User: The target is acetolactate synthase from Rhodobacterales, possibly a single domain of it: MALAVASAASTTLANNLLPVPSGQPVELGNVLLDTNPGELWVRFRFIAPKIGSTVGQISYDVSVIDMAHLCQTLAIPYVAQHELEPARVVISFSDRAVEFGASDPDVTQFFEVYRLEQSMCIWEAL

The starting minibinder is: MTEAERLARALALSDRMLARPGEADFLRQHLQRRRRTASSRERRIYDVLLEYVEEVMRRAAAA

Expert: Every structure and every change in binding described here is a prediction, not a measurement.

User: How does phenylalanine in place of the binder's Leu31 fare against the starting design?

Expert: It is predicted to fare about equally. Leu31, in helix 2, only grazes the target's Leu126. The larger ring rests against that leucine, but the binder's His30 stops doing so, which may cancel any gain. The starting design remains the current lead.

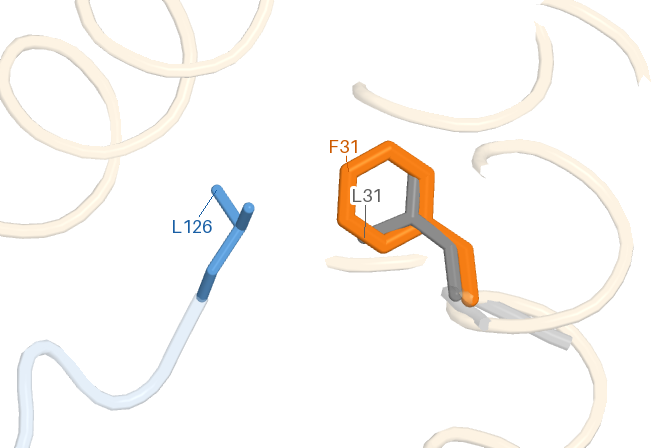
Phenylalanine in place of Leu31 beside target Leu126, with the old side chain gray, the new one orange and the target blue. Dashes in these pictures mark polar contacts in a single prediction; the text goes by what most predictions agree on, which may be fewer bonds.

User: Does glutamate in place of Arg16, with leucine in place of Met17, improve binding?

Expert: No, a large regression is predicted. In helix 1, Arg16 forms a salt bridge with target Glu39 and a hydrogen bond to the backbone of Pro37, while Met17 lies against target Trp41 and Phe111. The candidate has no reliable bound structure. Repulsion from Glu39 is a plausible cause, but the replacements are not tested separately.

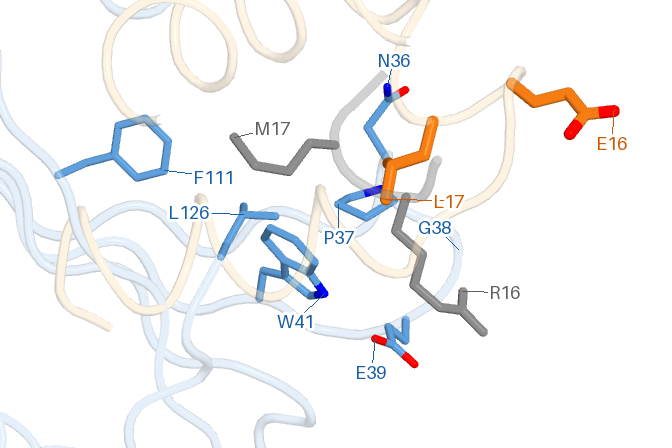
Glutamate and leucine in place of Arg16 and Met17, overlaid on the earlier pose near target Glu39, Trp41 and Phe111.

User: Rank tryptophan in place of Glu23 against the current lead: which binds more strongly?

Expert: The current lead, by a wide predicted margin. Glu23, in helix 2, pairs with the target's Arg43. Tryptophan removes the charge and adds bulk, either of which could explain why this candidate cannot be placed with confidence.

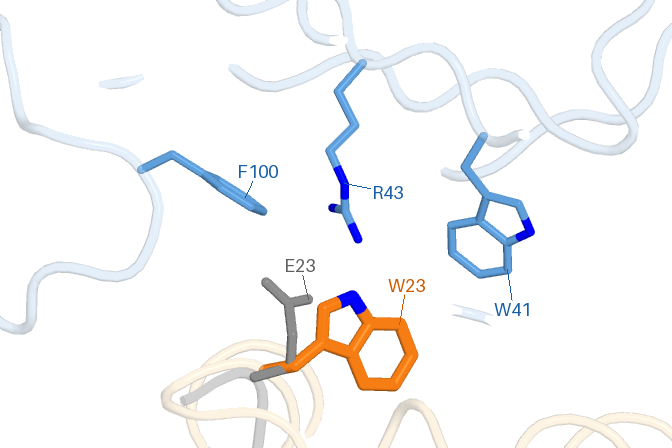
Tryptophan in place of Glu23, overlaid on the earlier pose near target Trp41, Arg43 and Phe100.

User: With isoleucine in place of Ala19 and tyrosine in place of Leu31, what happens to binding?

Expert: Predicted binding decreases sharply. Ala19, at the end of helix 1, hydrogen-bonds through its backbone to target Asn36, and Leu31 sits near target Leu126. Both replacements add bulk, but without a dependable pose the cause stays open.

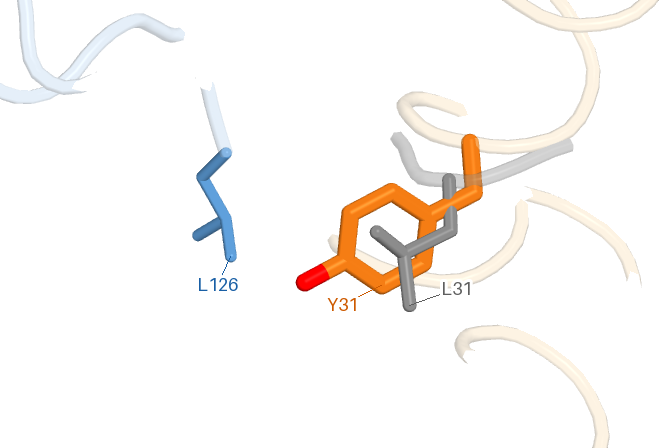
Tyrosine in place of Leu31, overlaid on the earlier pose near target Leu126.

User: How does valine in place of Arg34 fare?

Expert: It fares worse in the prediction. Arg34 reaches from helix 2 to lie against the target's Tyr60 and Trp123 and form a salt bridge with Glu112. Valine merely brushes Tyr60, so it is probably too short for this site.

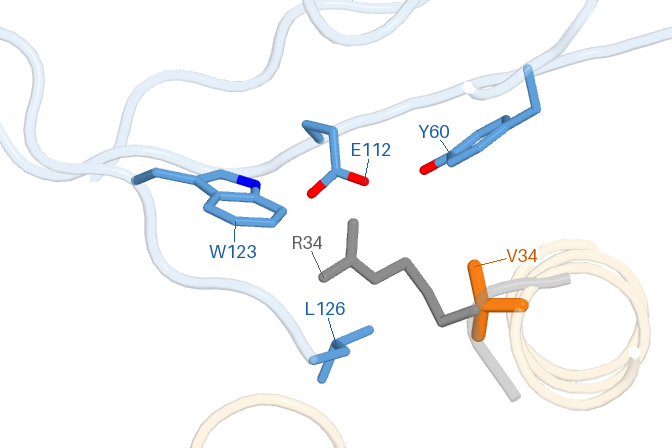
Valine in place of Arg34, with target Tyr60, Glu112 and Trp123.

User: Is leucine in place of Thr37 an improvement?

Expert: Yes, a predicted improvement. Thr37, in helix 2, hardly reaches target Asp61, whereas leucine settles against both Tyr60 and Asp61, probably burying more nonpolar surface. The binder's Arg34 loses its salt bridge with target Glu112, suggesting that this pairing is dispensable. This candidate becomes the current lead.

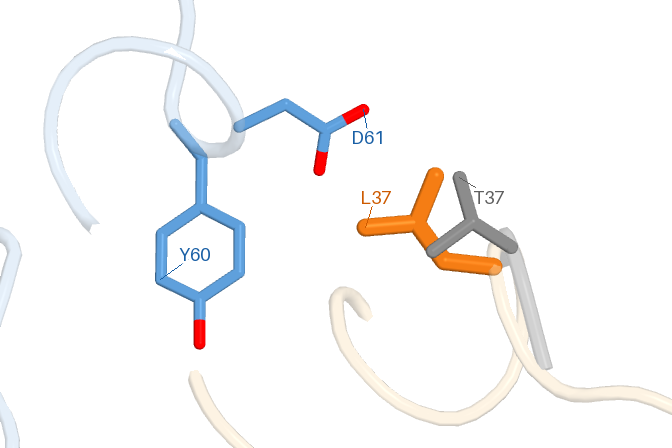
Leucine in place of Thr37, with target Tyr60 and Asp61.

User: Which binds more strongly, the current lead or a candidate with tyrosine in place of Phe26?

Expert: The candidate is predicted to be stronger. Phe26, in helix 2, only skims the target's Ala102, Ser103, Gln109 and Phe111. Tyrosine rests on Gln109 and hydrogen-bonds to the backbone of target Asp104, so its added hydroxyl likely anchors the ring to that loop. Tyr26 is carried forward alongside Leu37.

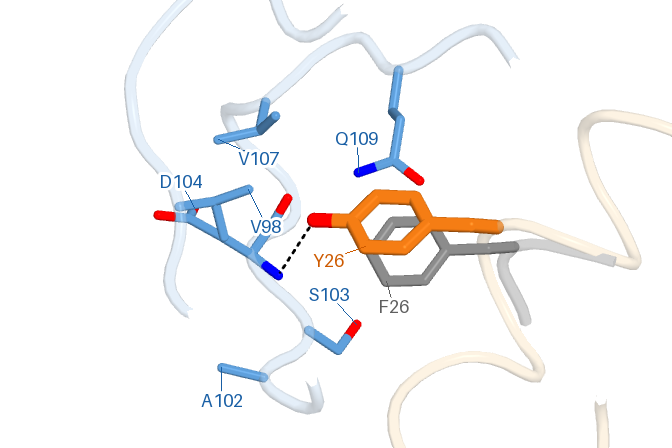
Tyrosine in place of Phe26, with target Ser103, Asp104 and Gln109.

User: What happens with leucine in place of Met17 and isoleucine in place of Leu27?

Expert: Predicted binding increases. Leu17 keeps methionine's contacts with target Trp41 and Phe111 and adds Val113. Ile27, in helix 2, sits against Phe111, which Leu27 scarcely met. The binder's Gly22 also gains backbone hydrogen bonding to target Ser103. A closer fit on the nonpolar strand surface may be responsible, though neither replacement can take the credit alone. Both join the current lead.

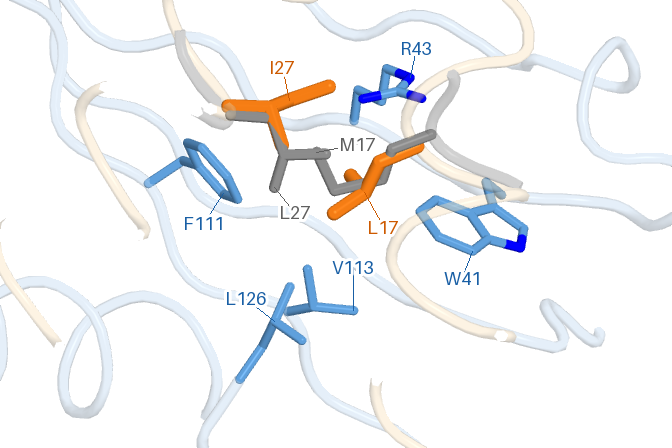
Leucine and isoleucine in place of Met17 and Leu27, with target Trp41, Phe111 and Val113.

User: How does lysine in place of Leu17, with tyrosine in place of Glu23, fare?

Expert: Far worse, according to the prediction, and with no trustworthy pose. In the current lead, Leu17 covers the nonpolar patch, while Glu23 now lies along target Phe100 and Gly101 and hydrogen-bonds to the backbone of Gly101 and Ala102. Burying lysine's charge or crowding that loop with a ring could each do harm.

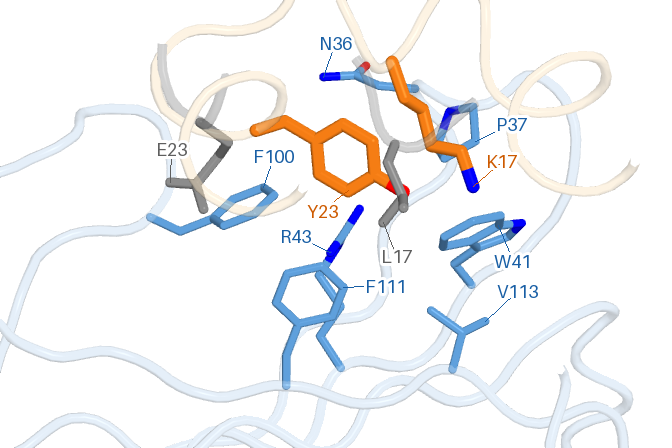
Lysine and tyrosine in place of Leu17 and Glu23, overlaid on the earlier pose near target Trp41, Phe100 and Phe111.

User: Does arginine in place of Tyr26, with valine in place of His30, improve binding?

Expert: No, the computed result is a large regression. The replacements remove Tyr26, which bonds to target Asp104, and His30, which hydrogen-bonds from helix 2 to the backbone of target Phe111 and Leu126. Valine's side chain cannot make such bonds, which may contribute, but the candidate's placement is too uncertain to tell.

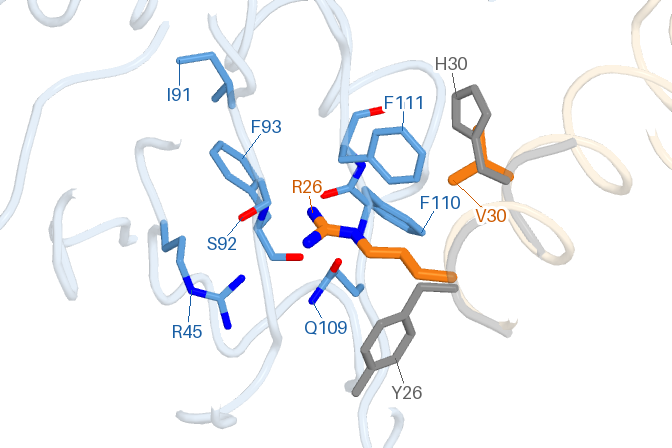
Arginine and valine in place of Tyr26 and His30, overlaid on the earlier pose near target Gln109, Phe110 and Phe111.

User: Rank phenylalanine in place of Leu17, plus leucine in place of Asp25, against the current lead.

Expert: The current lead is expected to bind more strongly. Phe17 meets the same target residues as leucine, and Leu25, in helix 2, contacts target Ser103 and Pro105 where aspartate only grazed Ser103. However, the binder's Leu13 loses its hold on target Val113 and Glu124. The ring may be crowding its neighbor, though Leu25 could also be responsible.

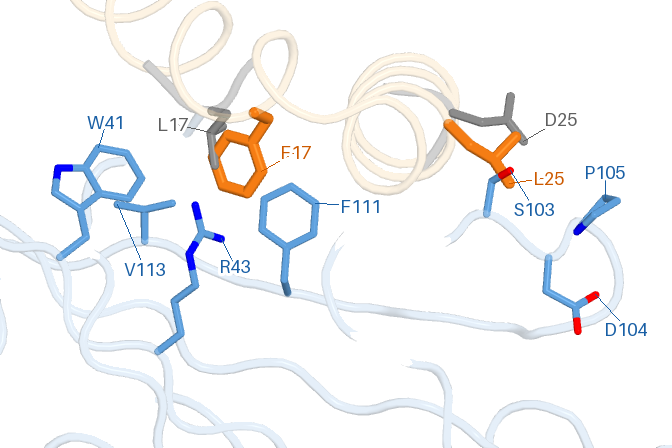
Phenylalanine and leucine in place of Leu17 and Asp25, with target Trp41, Ser103, Pro105 and Phe111.

User: What does isoleucine in place of Leu13, with valine in place of Leu17, do to binding?

Expert: Modelled binding falls steeply, and no convincing pose emerges. Leu13, in helix 1, nestles among the target's Trp41, Arg88, Val113, Glu124 and Leu126, with Leu17 a turn away. Both replacements are nonpolar but branch next to the backbone, which may suit neither this surface nor the helix.

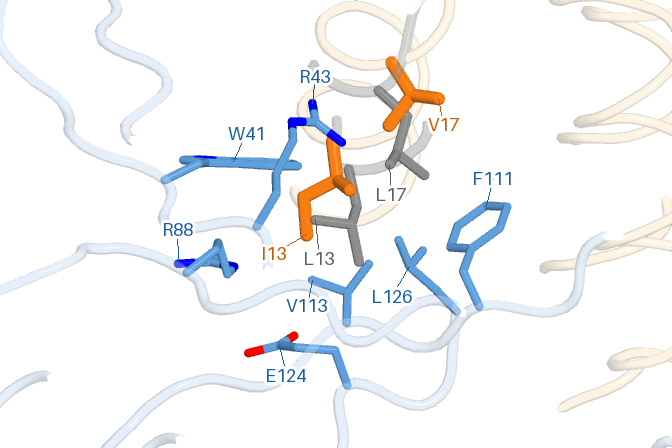
Isoleucine and valine in place of Leu13 and Leu17, with target Trp41, Phe111, Val113 and Leu126.

User: How does alanine in place of both Leu13 and Leu37 fare?

Expert: It is predicted to fare far worse. A methyl group probably cannot fill Leu13's site by target Trp41 or reproduce Leu37's contact with target Tyr60 and Asp61. The bound arrangement is unresolved, and the two effects cannot be separated.

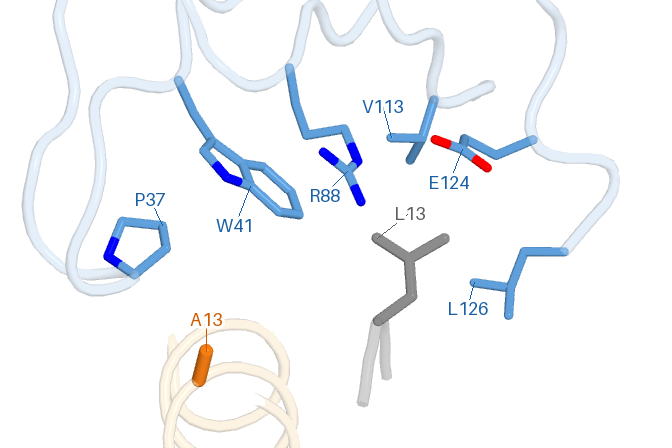
Alanine in place of Leu13, overlaid on the earlier pose near target Trp41, Val113 and Leu126.

User: Is leucine in place of Arg16, with glutamate in place of Gln32, an improvement?

Expert: No, a large predicted regression. Leu16 still touches target Pro37 and Trp41 but loses arginine's hydrogen bond to Pro37 and its salt bridge with Glu39. The binder's Gly22 also lets go of target Ser103. Position 32, in helix 2, has no lasting target contact before or after, so Leu16 is the likelier cause, although it is not isolated.

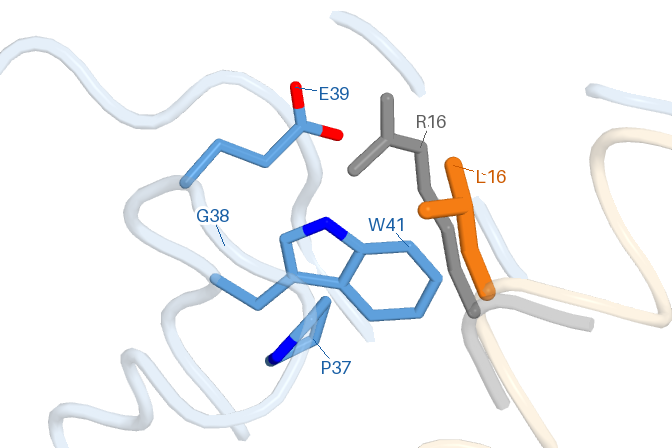
Leucine in place of Arg16, with target Pro37, Glu39 and Trp41.

User: Which is stronger, the current lead or glutamine in place of Tyr26 with methionine in place of Tyr46?

Expert: The current lead has the stronger predicted binding. Gln26 contacts target Gln109 and Phe111 but lacks the bond to Asp104. Tyr46, in helix 3, rests on target Leu126 and hydrogen-bonds to its backbone, whereas methionine only brushes Ala125 and Leu126. Losing either tyrosine's hydroxyl could account for the decline.

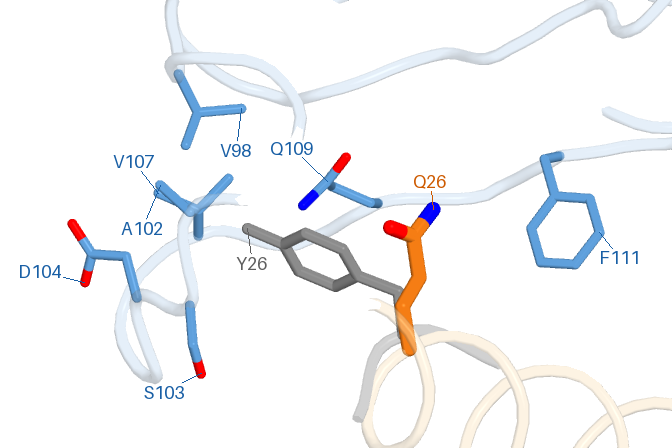
Glutamine in place of Tyr26, with target Asp104, Gln109 and Phe111.

User: With methionine in place of Leu31, what happens to binding?

Expert: Predicted binding stays put. In the current lead Leu31 now lies against target Leu126, and methionine does the same, so the position seems to accept several nonpolar shapes. Leu31 is kept.

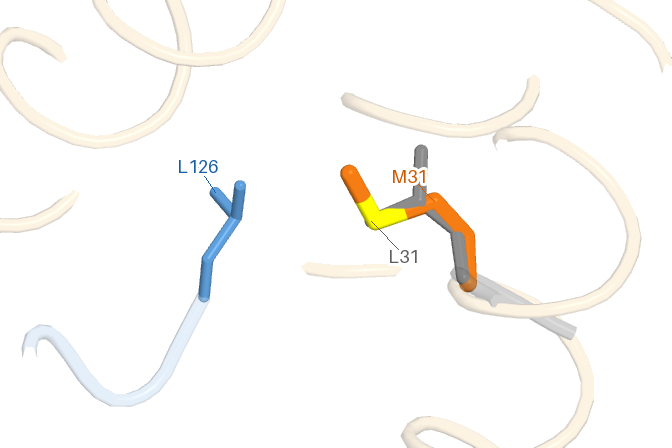
Methionine in place of Leu31, with target Leu126.

User: How does asparagine in place of Leu13 fare?

Expert: Far worse, by prediction. Asparagine still meets target Trp41 and Leu126 but gives up Arg88, Val113 and Glu124, and the binder's Gly22 loses its bonding to target Ser103. Since this replacement comes alone, it shows that position 13 matters, probably because a polar amide is costly to bury there.

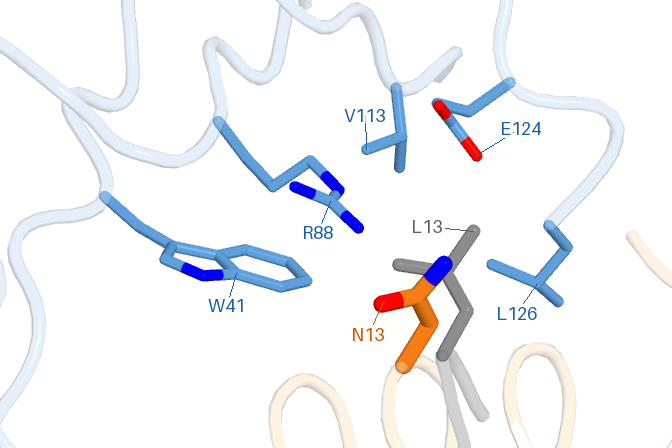
Asparagine in place of Leu13, with target Trp41, Arg88, Val113, Glu124 and Leu126.

User: Does leucine in place of Arg9 improve binding?

Expert: No, computed binding is neither better nor worse. Arg9, in helix 1, forms a salt bridge with target Glu124 but also sits near the positive Arg115. Leucine only grazes target Arg88 and Glu124, so removing an attraction and a repulsion together may balance out. Arg9 stays.

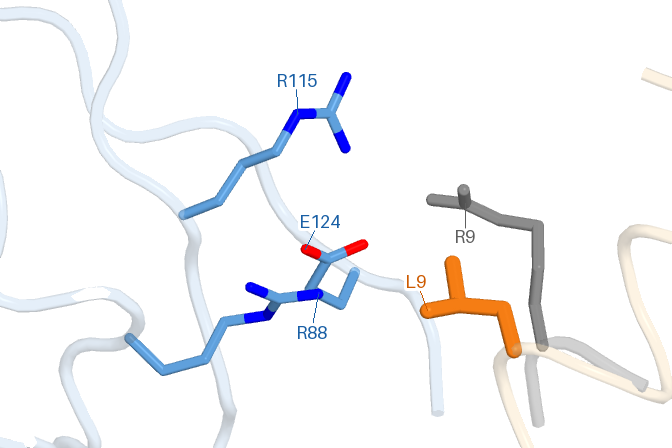
Leucine in place of Arg9, with target Arg88, Arg115 and Glu124.

User: Which design is best overall?

Expert: The one carrying Leu17, Tyr26, Ile27 and Leu37. It is predicted to bind far better than the start, with a confidently modelled interface. Its sequence is: MTEAERLARALALSDRLLARPGEADYIRQHLQRRRRLASSRERRIYDVLLEYVEEVMRRAAAA

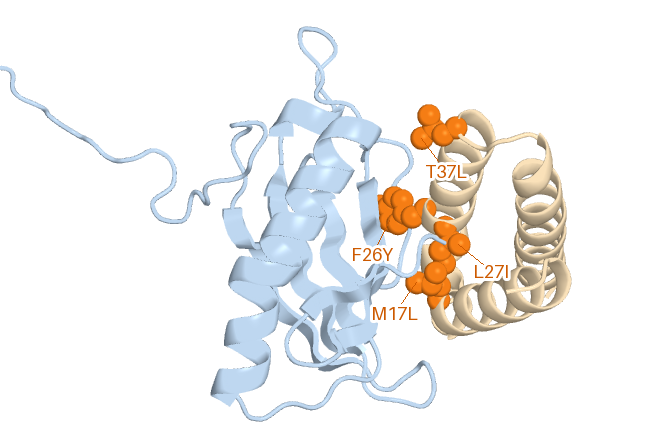
The final complex, with the target pale blue, the binder pale orange and the side chains that differ from the start as orange spheres.

User: What does this target want from a binder?

Expert: The predictions favor a closely fitted nonpolar center: leucines at binder positions 13 and 17, with isoleucine at 27, covering the target's Trp41, Phe111 and Val113. Farther along helix 2, they favor side chains long enough to reach target Tyr60, as Arg34 and Leu37 do.

Around that center, they favor side chains that hydrogen-bond to the target's backbone: binder Arg16 to the loop around Pro37, Glu23 to Gly101 and Ala102, Tyr26 to Asp104, His30 to Phe111 and Leu126, and Tyr46 to Leu126. The case for Arg16, His30 and Tyr46 is less direct, because each is replaced only alongside another residue. Positions 9 and 31 tolerate the nonpolar replacements tried there alone.

The predictions argue against a polar residue like asparagine at 13, a bulky ring at 23 and a short side chain at 34. Paired replacements also suggest avoiding alanine or isoleucine at 13, lysine, valine or phenylalanine at 17, and an acidic or nonpolar residue at 16. At the center of this interface, shape appears to matter along with hydrophobicity.